The target is a transmembrane protein from Alphaproteobacteria, or possibly one domain of it.

Target sequence: MTIMSFPESQLWDLINDGRDRMSLEQRRLWDAICVPPQEWTLATFGSFWVVAMIGSYVIYYNHLEDGFARSHWNQLGVIDRYGSEQSELEDEVQRQISRIAIGYDPGPHSGPPIAGEY

Starting minibinder sequence: NKEEKELIRLSGRLSNIAEENGISKEDPEVKKLFKPGSEITLENAENLFKKIIEKGGKFTKEQKEVLEEFKKLAEKSPDSKDFKEFVKEHPIQ

Co-folded model of the target and the binder:
């Protein structure tokens, strides 16, 4: 085996540090979407730790890039996109907040749902 | 081991550049990198590189850096003679 799995203990350090940096809004979404870390497969690129799921997206740690990334997914356990964003965890959470805000038409009588309302 | 990790990382970066330059995920060279159960080979990554260059266009500074880094990796291999000729004839724009 030529590629070693990223250690879960180091992953937890990254997760805990990221959560500590989050705003209240970011932390509320994070707490609603986080999952117990689990390794998913990205085609020929190997396995990576998925840490959150929201709709058709996952947030995962790309240890080859030393950063978090996001991907669409269609099949449980399969990451669809190699992400080289090298994001901090809270940045990926913020991108989901922004995507949710854009994905709703907030007409004069409604507000979009926030994380935890699905 | 180290060279294999770099090949995998750079192949992932090449797939990003391909997408950013309008190469579909259904393109045969992209699909080779995403085929479950297969291995990333230098030849497959070189073929995607060639596709990216042939697509043309103007690359961003970040894209150029990745393309140059891949070129340096590939130029170390004695098995990359055709690739070395390709890069001489097609400078990264």
């Amino acid at each position: 085996m030529t590629i070693m799995s990223f250690p879960e203990s180091q992953l937890w350090d990254l997760i805990n540090d990221g959560r500590d940096r989050m705003s209240l809004e970011q932390r509320r979404l994070w707490d609603a979407i986080c999952v117990p870390p689990q390794e998913w497969t990205l085609a020929t690129f190997g396995s990576f730790w998925v840490v959150a799921m929201i709709g058709s997206y996952v947030i995962y740690y790309n240890h080859l890039e030393d950063g978090f990334a996001r991907s669409h997914w269609n099949q449980l356990g399969v990451i669809d996109r190699y992400g080289s964003e090298q994001s901090e965890l809270e940045d990926e959470v913020q991108r989901q907040i922004s995507r949710i805000a854009i994905g709703y038409d907030p007409g004069p009588h409604s507000g979009p749902p926030i994380a935890g309302e699905y | 081991n180290k060279e294999e990790k770099e090949l995998i990382r750079l192949s992932g970066r090449l797939s990003n550049i391909a997408e950013e330059n309008g190469i579909s995920k259904e393109d045969p060279e992209v699909k080779k990198l995403f085929k479950p159960g297969s291995e990333i080979t230098l030849e497959n990554a070189e073929n995607l590189f060639k596709k990216i260059i042939e697509k043309g266009g103007k690359f961003t500074k970040e894209q150029k850096e990745v393309l140059e880094e891949f070129k340096k990796l590939a130029e170390k291999s004695p098995d990359s003679k055709d690739f070395k000729e390709f890069v001489k004839e097609h400078p990264i724009q």

All structures and outcomes here are computed predictions, not measurements.

## Step 1: Position 12

What does the binder mutation Gly12Phe do to affinity for the target?

It raises predicted affinity, and this design becomes the parent, on which further mutations are made. Gly12, in helix 1, only grazes target Phe45 and Tyr82, whereas phenylalanine rests against target Leu42, Leu64 and Tyr82, probably filling a hydrophobic gap. The pose shifts: binder Arg9 gains a salt bridge to target Glu65, while hydrogen bonds to target Ser84 and Thr44 are lost.

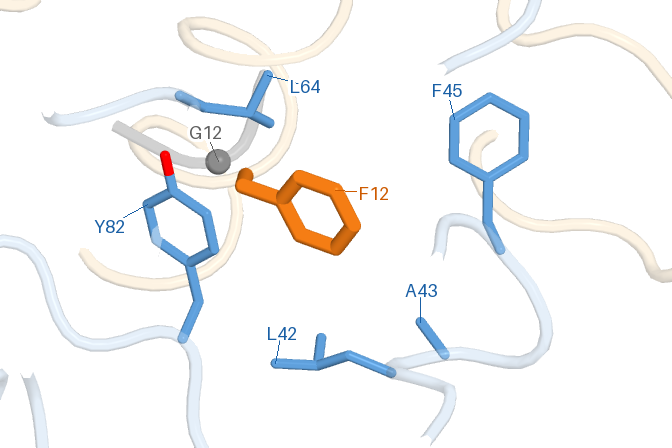
Gly12Phe, with the old residue gray, the new orange, and target Leu42, Phe45, Leu64 and Tyr82 blue. Here and below, any dashes link polar atoms that lie close in one sampled model; the description keeps to bonds found in a majority of the models.

## Step 2: Positions 12, 20, 55, 73

Does Phe12Tyr/Glu20Asp/Lys55Arg/Leu73Phe leave affinity unchanged?

No, predicted affinity increases, and all four mutations pass into the new parent. Tyr12 keeps the ring's contacts, reaches target Phe48 and hydrogen-bonds to the backbone of target Leu42. Farther along helix 1, Asp20 forms a salt bridge with target Arg81 that Glu20 lacks, and binder Glu19 gains one too. Positions 55 and 73, in helices 3 and 4, make no lasting target contact before or after. Tyr12 and Asp20 are plausible contributors, but neither mutation is tested alone.

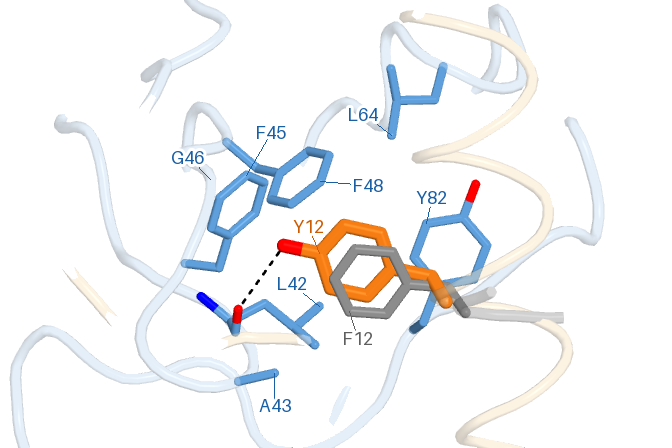
Phe12Tyr among target Leu42, Phe48, Leu64 and Tyr82.

## Step 3: Positions 9, 25, 39, 40

How does Arg9Glu/Lys25Arg/Glu39Ala/Ile40Glu affect complex formation?

Complex formation is predicted to be strongly disfavored, so the parent stays. No reliable pose emerges, leaving only the parent's contacts as clues. Arg9 in helix 1 pairs with target Glu65, which glutamate would probably repel. In the binder's loops, Lys25 hydrogen-bonds to the backbone of target Asp80, Ile40 leans on target Phe45, and Glu39 has no regular partner.

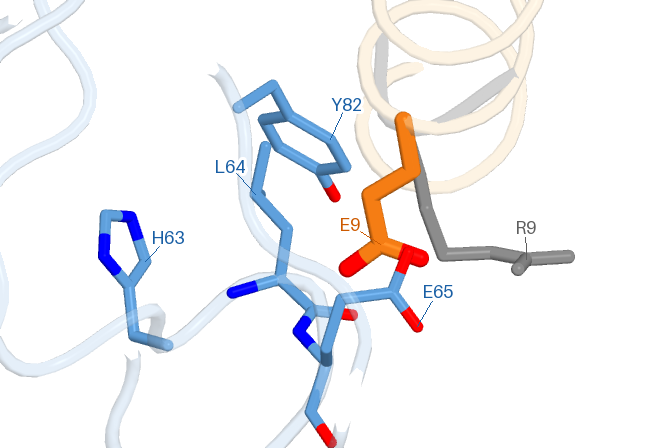
Arg9Glu, overlaid on the parent's pose, near target Leu64 and Glu65.

## Step 4: Positions 13, 16, 20, 34

Does Arg13Gln/Asn16Ile/Asp20Glu/Phe34Leu make this a weaker binder?

Yes, it is predicted to be far weaker, with an uncertain placement, and is dropped. In the parent, Arg13 forms a salt bridge with target Glu65, Asn16 and Asp20 hold target Arg81, and Phe34 in helix 2 covers target Ala43 and Phe45. Lost charge, hydrogen bonding or aromatic surface could each contribute.

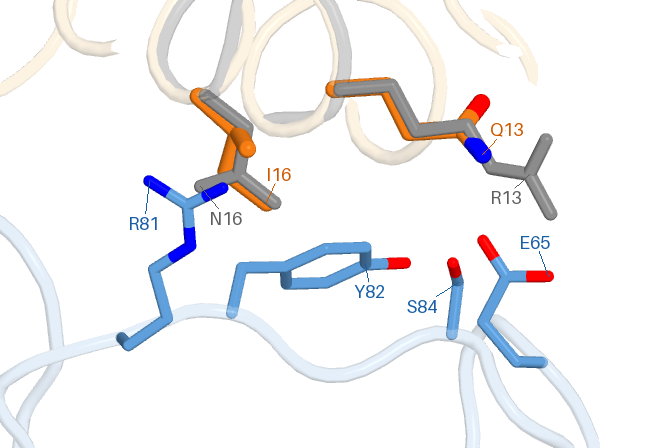
Arg13Gln/Asn16Ile, overlaid on the parent's pose, with target Glu65, Arg81 and Tyr82.

## Step 5: Positions 12, 25, 36, 37

What happens to affinity with Tyr12Met/Lys25Thr/Pro36Lys/Gly37Glu?

Predicted affinity falls sharply, and the parent is kept. Met12 touches target Phe45 and Tyr82 but loses tyrosine's hydrogen bond and its contacts with target Leu42, Phe48 and Leu64. Thr25 gives up the bond to target Asp80. Loop position 36 still only brushes target Thr44, and 37 remains unengaged, so the first two mutations are the likelier causes.

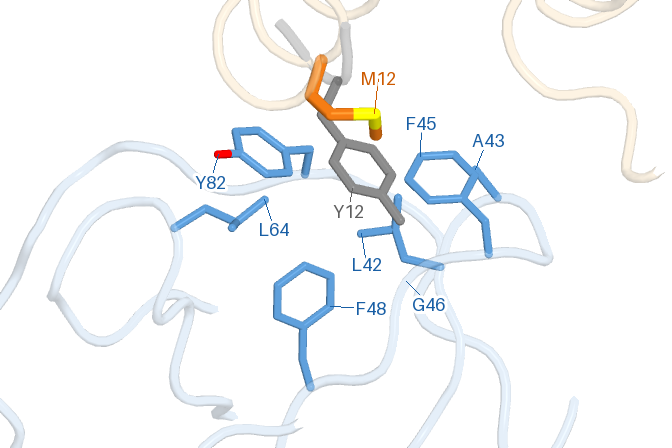
Tyr12Met among target Leu42, Phe45, Phe48, Leu64 and Tyr82.

## Step 6: Position 16

Does Asn16Leu leave the binder's affinity intact?

No, predicted affinity drops steeply, no dependable pose is found, and the mutation is discarded. In helix 1 of the parent, Asn16 lies against target Arg81 and hydrogen-bonds both to it and to the backbone of target Tyr82. Leucine is similar in size, but its side chain cannot form hydrogen bonds, which suggests that the polar amide matters here.

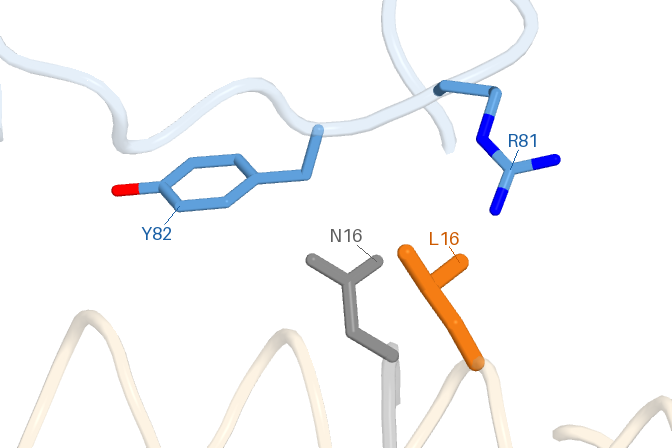
Asn16Leu beside target Arg81 and Tyr82.

## Step 7: Position 37

What do you expect Gly37Ile to do to complex formation?

It is predicted to disfavor the complex, so glycine stays. Neither residue at this loop position contacts the target consistently, and binder Ile8 even gains a contact with target Ile3. The contacts do not explain the loss.

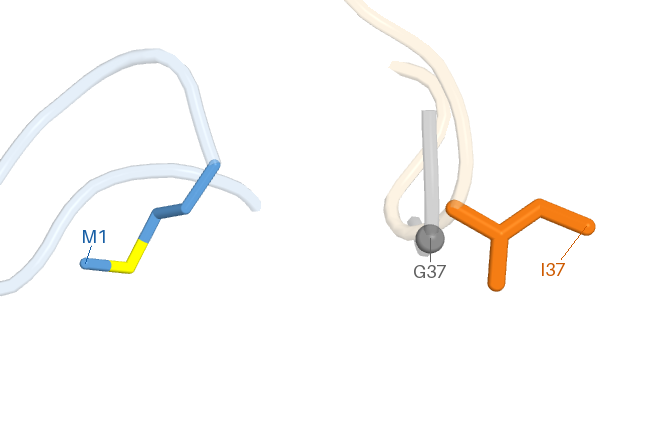
Gly37Ile, shown with target Met1.

## Step 8: Position 37 again

Does Gly37Asp weaken binding to the target?

No, predicted binding is about the same, and the parent is retained. Aspartate, like glycine, finds no stable partner on the target. The loop apparently does not require glycine, so isoleucine's penalty may reflect its branched, hydrophobic side chain.

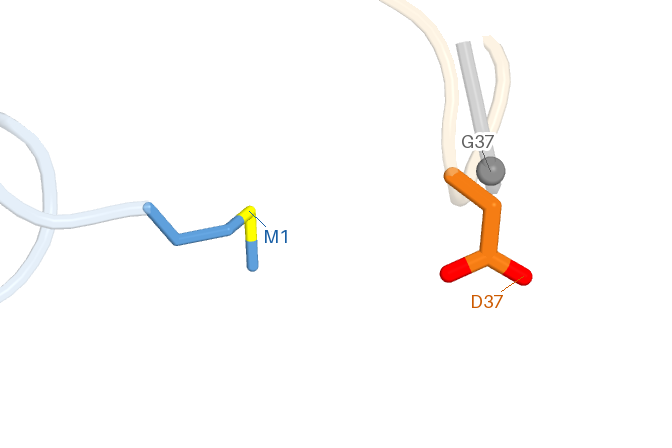
Gly37Asp, shown with target Met1.

## Step 9: Positions 8, 19, 38, 40

What does Ile8Met/Glu19Gly/Ser38Asp/Ile40Thr do to affinity?

It greatly reduces predicted affinity and is set aside. In helix 1, Met8 keeps isoleucine's contacts with target Met4 and Phe45 and adds target Leu64, but Gly19 loses the salt bridge to target Arg81 and may loosen the helix. In the loop, Thr40 only skims target Phe45, where Ile40 sits snugly, while position 38 stays marginal. The losses at 19 and 40 are plausible causes, though neither is isolated.

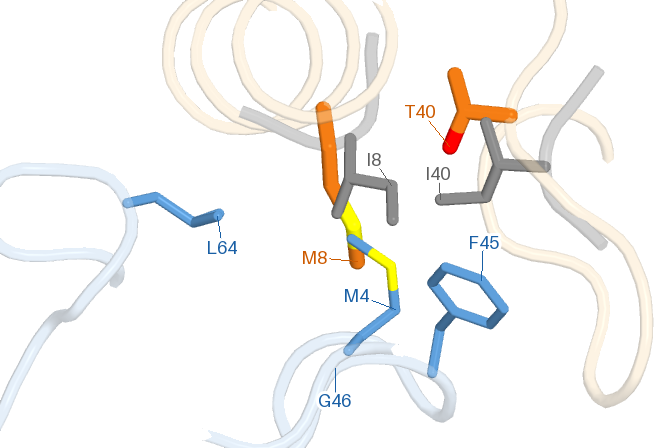
Ile8Met/Ile40Thr with target Met4, Phe45 and Leu64.

## Step 10: Positions 5, 8, 20, 40

Is affinity preserved with Lys5Arg/Ile8Phe/Asp20His/Ile40Val?

No, computed affinity is much lower, the pose is unresolved, and the parent stands. Its Lys5, early in helix 1, hydrogen-bonds to the backbone of target His63, while its Ile8 and Ile40 both meet target Phe45. Resizing these side chains may spoil the fit, and His20 lacks the negative charge that pairs with target Arg81.

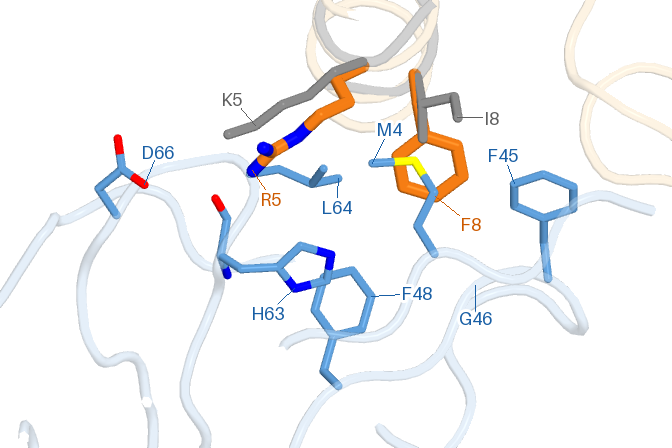
Lys5Arg/Ile8Phe, overlaid on the parent's pose, with target Met4, Phe45, His63 and Leu64.

## Step 11: Position 12

How does Tyr12His influence complex formation?

The complex is predicted to be much less favorable, so tyrosine stays. His12 still touches target Leu42 and Tyr82, and it hydrogen-bonds to target Thr44 and the Ala43 backbone. However, it loses target Phe48, Leu64 and the bond to the Leu42 backbone, while binder Phe34 lets go of target Ala43 and Thr44. New hydrogen bonds apparently cannot make up for the smaller, more polar ring.

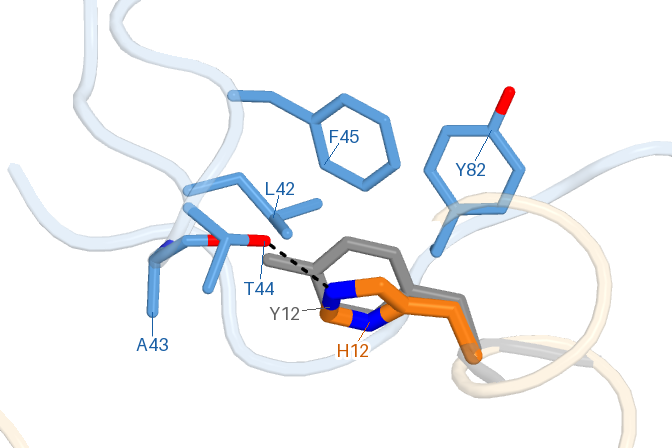
Tyr12His, with the parent overlaid on the new pose, near target Leu42, Ala43, Thr44 and Tyr82.

## Step 12: Position 4

Does Glu4Leu make the design bind more weakly?

No, predicted binding is essentially unchanged, and the mutation is not adopted. Neither side chain, near the start of helix 1, keeps in touch with the target, so the added hydrophobic surface probably goes unused.

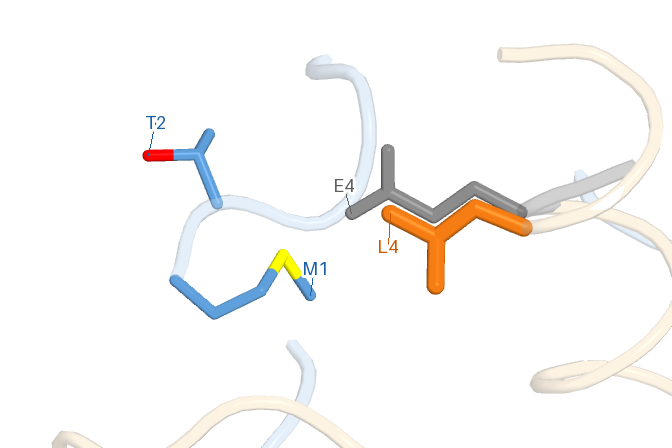
Glu4Leu, shown with target Met1 and Thr2.

## Step 13: Positions 5, 19, 36, 37

What effect does Lys5Glu/Glu19Leu/Pro36Glu/Gly37Asp have on affinity?

It cuts predicted affinity severely and leaves no trustworthy pose, so the parent remains. The mutations remove Lys5, which contacts target His63 and Leu64, and Glu19, which pairs with target Arg81. These losses probably outweigh the loop changes, since Pro36 hardly meets the target and Gly37Asp alone is neutral.

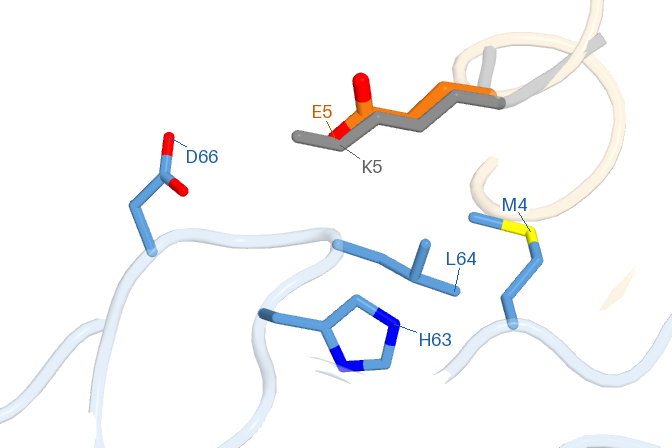
Lys5Glu, overlaid on the parent's pose, near target His63, Leu64 and Asp66.

## Step 14: Position 9

Does Arg9Pro leave affinity as it is?

No, predicted affinity plunges, the binder cannot be placed reliably, and arginine is kept. Arg9 lies against target Leu64 and forms a salt bridge with target Glu65. Proline has neither the reach nor the charge, and without a backbone amide hydrogen it may also distort helix 1.

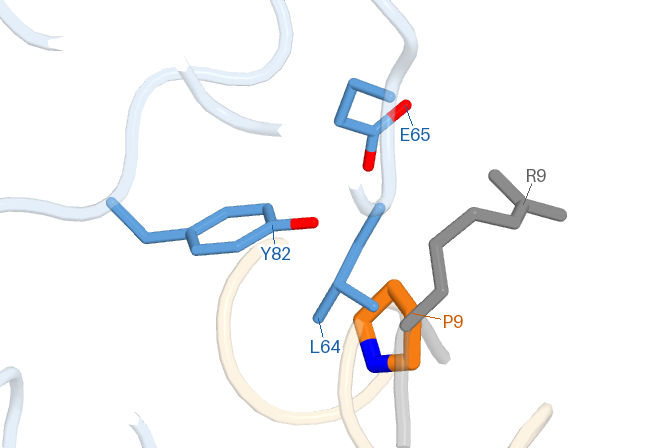
Arg9Pro with target Leu64, Glu65 and Tyr82.

## Step 15: Positions 12, 19, 20, 34

What would you predict for complex formation with Tyr12Trp/Glu19Gln/Asp20Ala/Phe34Asp?

It is predicted to be heavily disfavored, with no clear pose, and the parent carries on. Tryptophan may be too bulky for the site Tyr12 fills. Gln19 and Ala20 cannot form the salt bridges to target Arg81, and Asp34 puts a charge where a ring meets target Ala43 and Phe45. These effects cannot be separated.

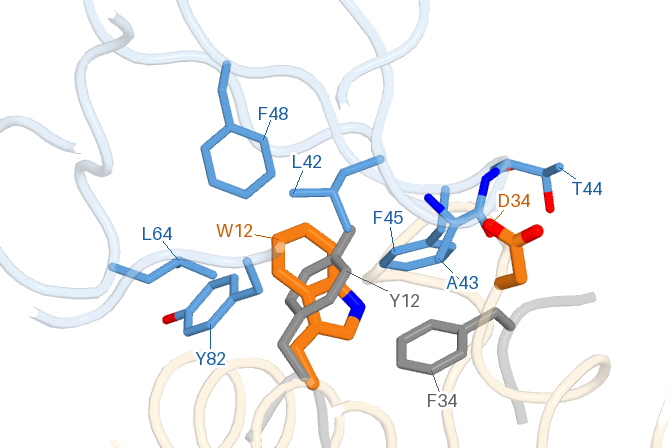
Tyr12Trp/Phe34Asp, overlaid on the parent's pose, with target Leu42, Ala43, Phe45 and Tyr82.

## Step 16: Positions 16, 19, 36, 40

Is the binder weaker with Asn16Gln/Glu19Trp/Pro36Gln/Ile40Met?

Yes, modelled binding is far weaker, the pose is doubtful, and the variant is dropped. Glutamine keeps the amide of Asn16, but its extra length may misplace the bonds to target Arg81 and Tyr82. Trp19 removes a charged partner of that arginine, and the loop mutations alter side chains beside target Thr44 and Phe45. No single cause is established.

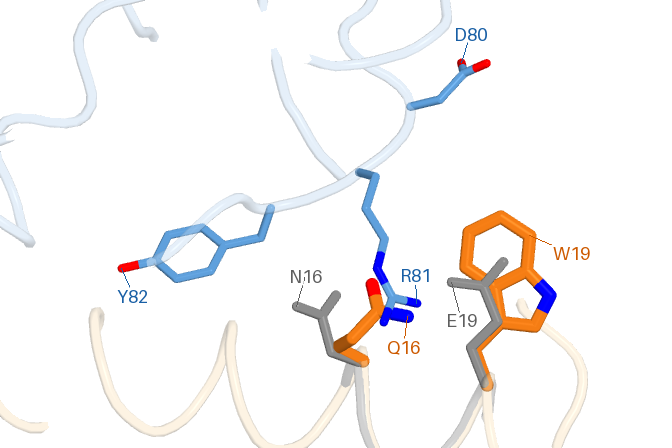
Asn16Gln/Glu19Trp, overlaid on the parent's pose, with target Asp80, Arg81 and Tyr82.

## Step 17: Positions 13, 16, 19, 75

How does affinity respond to Arg13Phe/Asn16Ile/Glu19Leu/Glu75Ile?

Predicted affinity falls a long way, with no convincing pose, so the parent holds. Its Arg13, Asn16 and Glu19 together make polar bonds to target Glu65, Arg81 and the Tyr82 backbone. Hydrophobic replacements would probably leave those groups without partners. Binder Glu75, in helix 4, has no persistent target contact to lose.

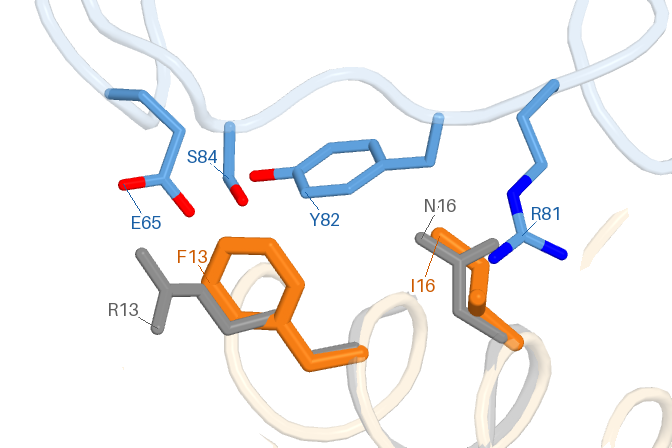
Arg13Phe/Asn16Ile, overlaid on the parent's pose, with target Glu65, Arg81 and Tyr82.

## Step 18: Position 5

Does Lys5Glu on its own leave affinity intact?

No, predicted affinity drops sharply, so lysine stays. Glu5 loses the hydrogen bond to the backbone of target His63 and the contact with target Leu64. Binder Ile8 also slips off target Met4 and Phe45, and binder Arg9 off target Leu64. Lysine thus appears to pin down this end of helix 1, and its loss could be enough to explain step 13.

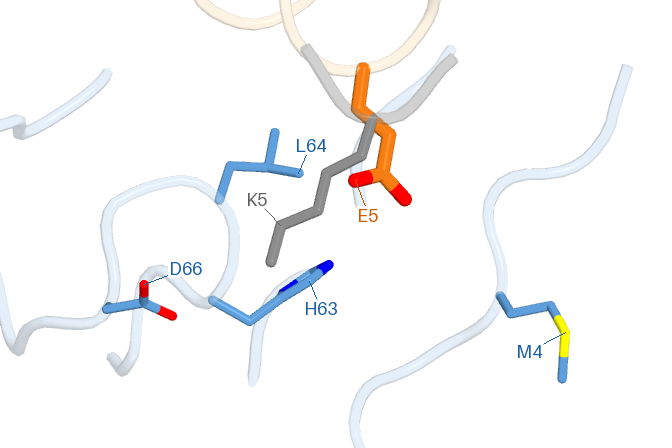
Lys5Glu with target Met4, His63, Leu64 and Asp66.

## Step 19: Positions 12, 25, 36, 62

What does Tyr12Lys/Lys25Pro/Pro36Glu/Glu62Arg mean for complex formation?

The complex is predicted to be strongly disfavored and has no settled pose, so the parent is unchanged. Lys12 brings a charge to a largely hydrophobic site, and Pro25 cannot donate the hydrogen bond to target Asp80. Both seem likelier causes than replacing binder Pro36 or Glu62, which have little or no target contact.

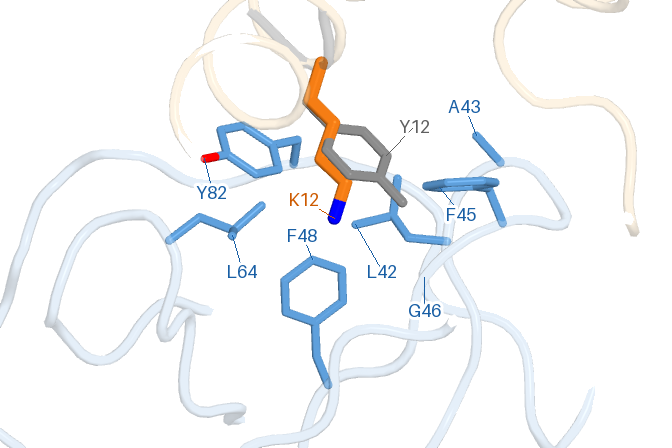
Tyr12Lys, overlaid on the parent's pose, among target Leu42, Phe48, Leu64 and Tyr82.

## What the predictions favor

The best design comes from step 2 and carries Gly12Tyr/Glu20Asp/Lys55Arg/Leu73Phe. It is predicted to bind far better than the starting design, with a confidently modelled interface.

Final sequence: NKEEKELIRLSYRLSNIAEDNGISKEDPEVKKLFKPGSEITLENAENLFKKIIERGGKFTKEQKEVLEEFKKFAEKSPDSKDFKEFVKEHPIQ

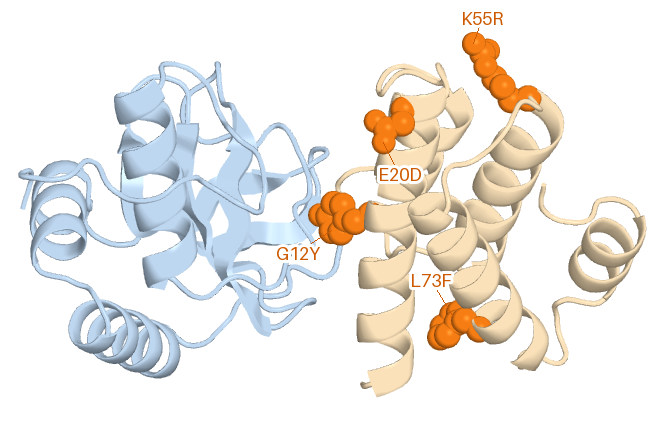
The final complex, with the target pale blue, the binder pale orange, and side chains that differ from the start as orange spheres.

The predictions favor an interface carried by binder helix 1, with an aromatic ring at position 12 set among target Leu42, Phe48, Leu64 and Tyr82. Phenylalanine alone improves on glycine, and tyrosine adds a hydrogen bond to the target backbone. Histidine does much worse, as do combinations containing methionine, tryptophan or lysine there.

Around that ring, they favor matched polar side chains on the binder: Lys5 for the backbone of target His63, Arg9 and Arg13 for target Glu65, and Asn16 with acidic residues at 19 and 20 for target Arg81. Single mutations support positions 5, 9 and 16. The others rest on contacts and combined mutations, as do binder Lys25, bonded to target Asp80, and the hydrophobic binder residues Ile8, Phe34 and Ile40 around target Phe45.

The predictions argue against reversing the charge at binder position 5, putting proline at 9, or making the polar contacts hydrophobic. The single mutations tried at binder positions 4 and 37, which do not engage the target, offer no predicted gain.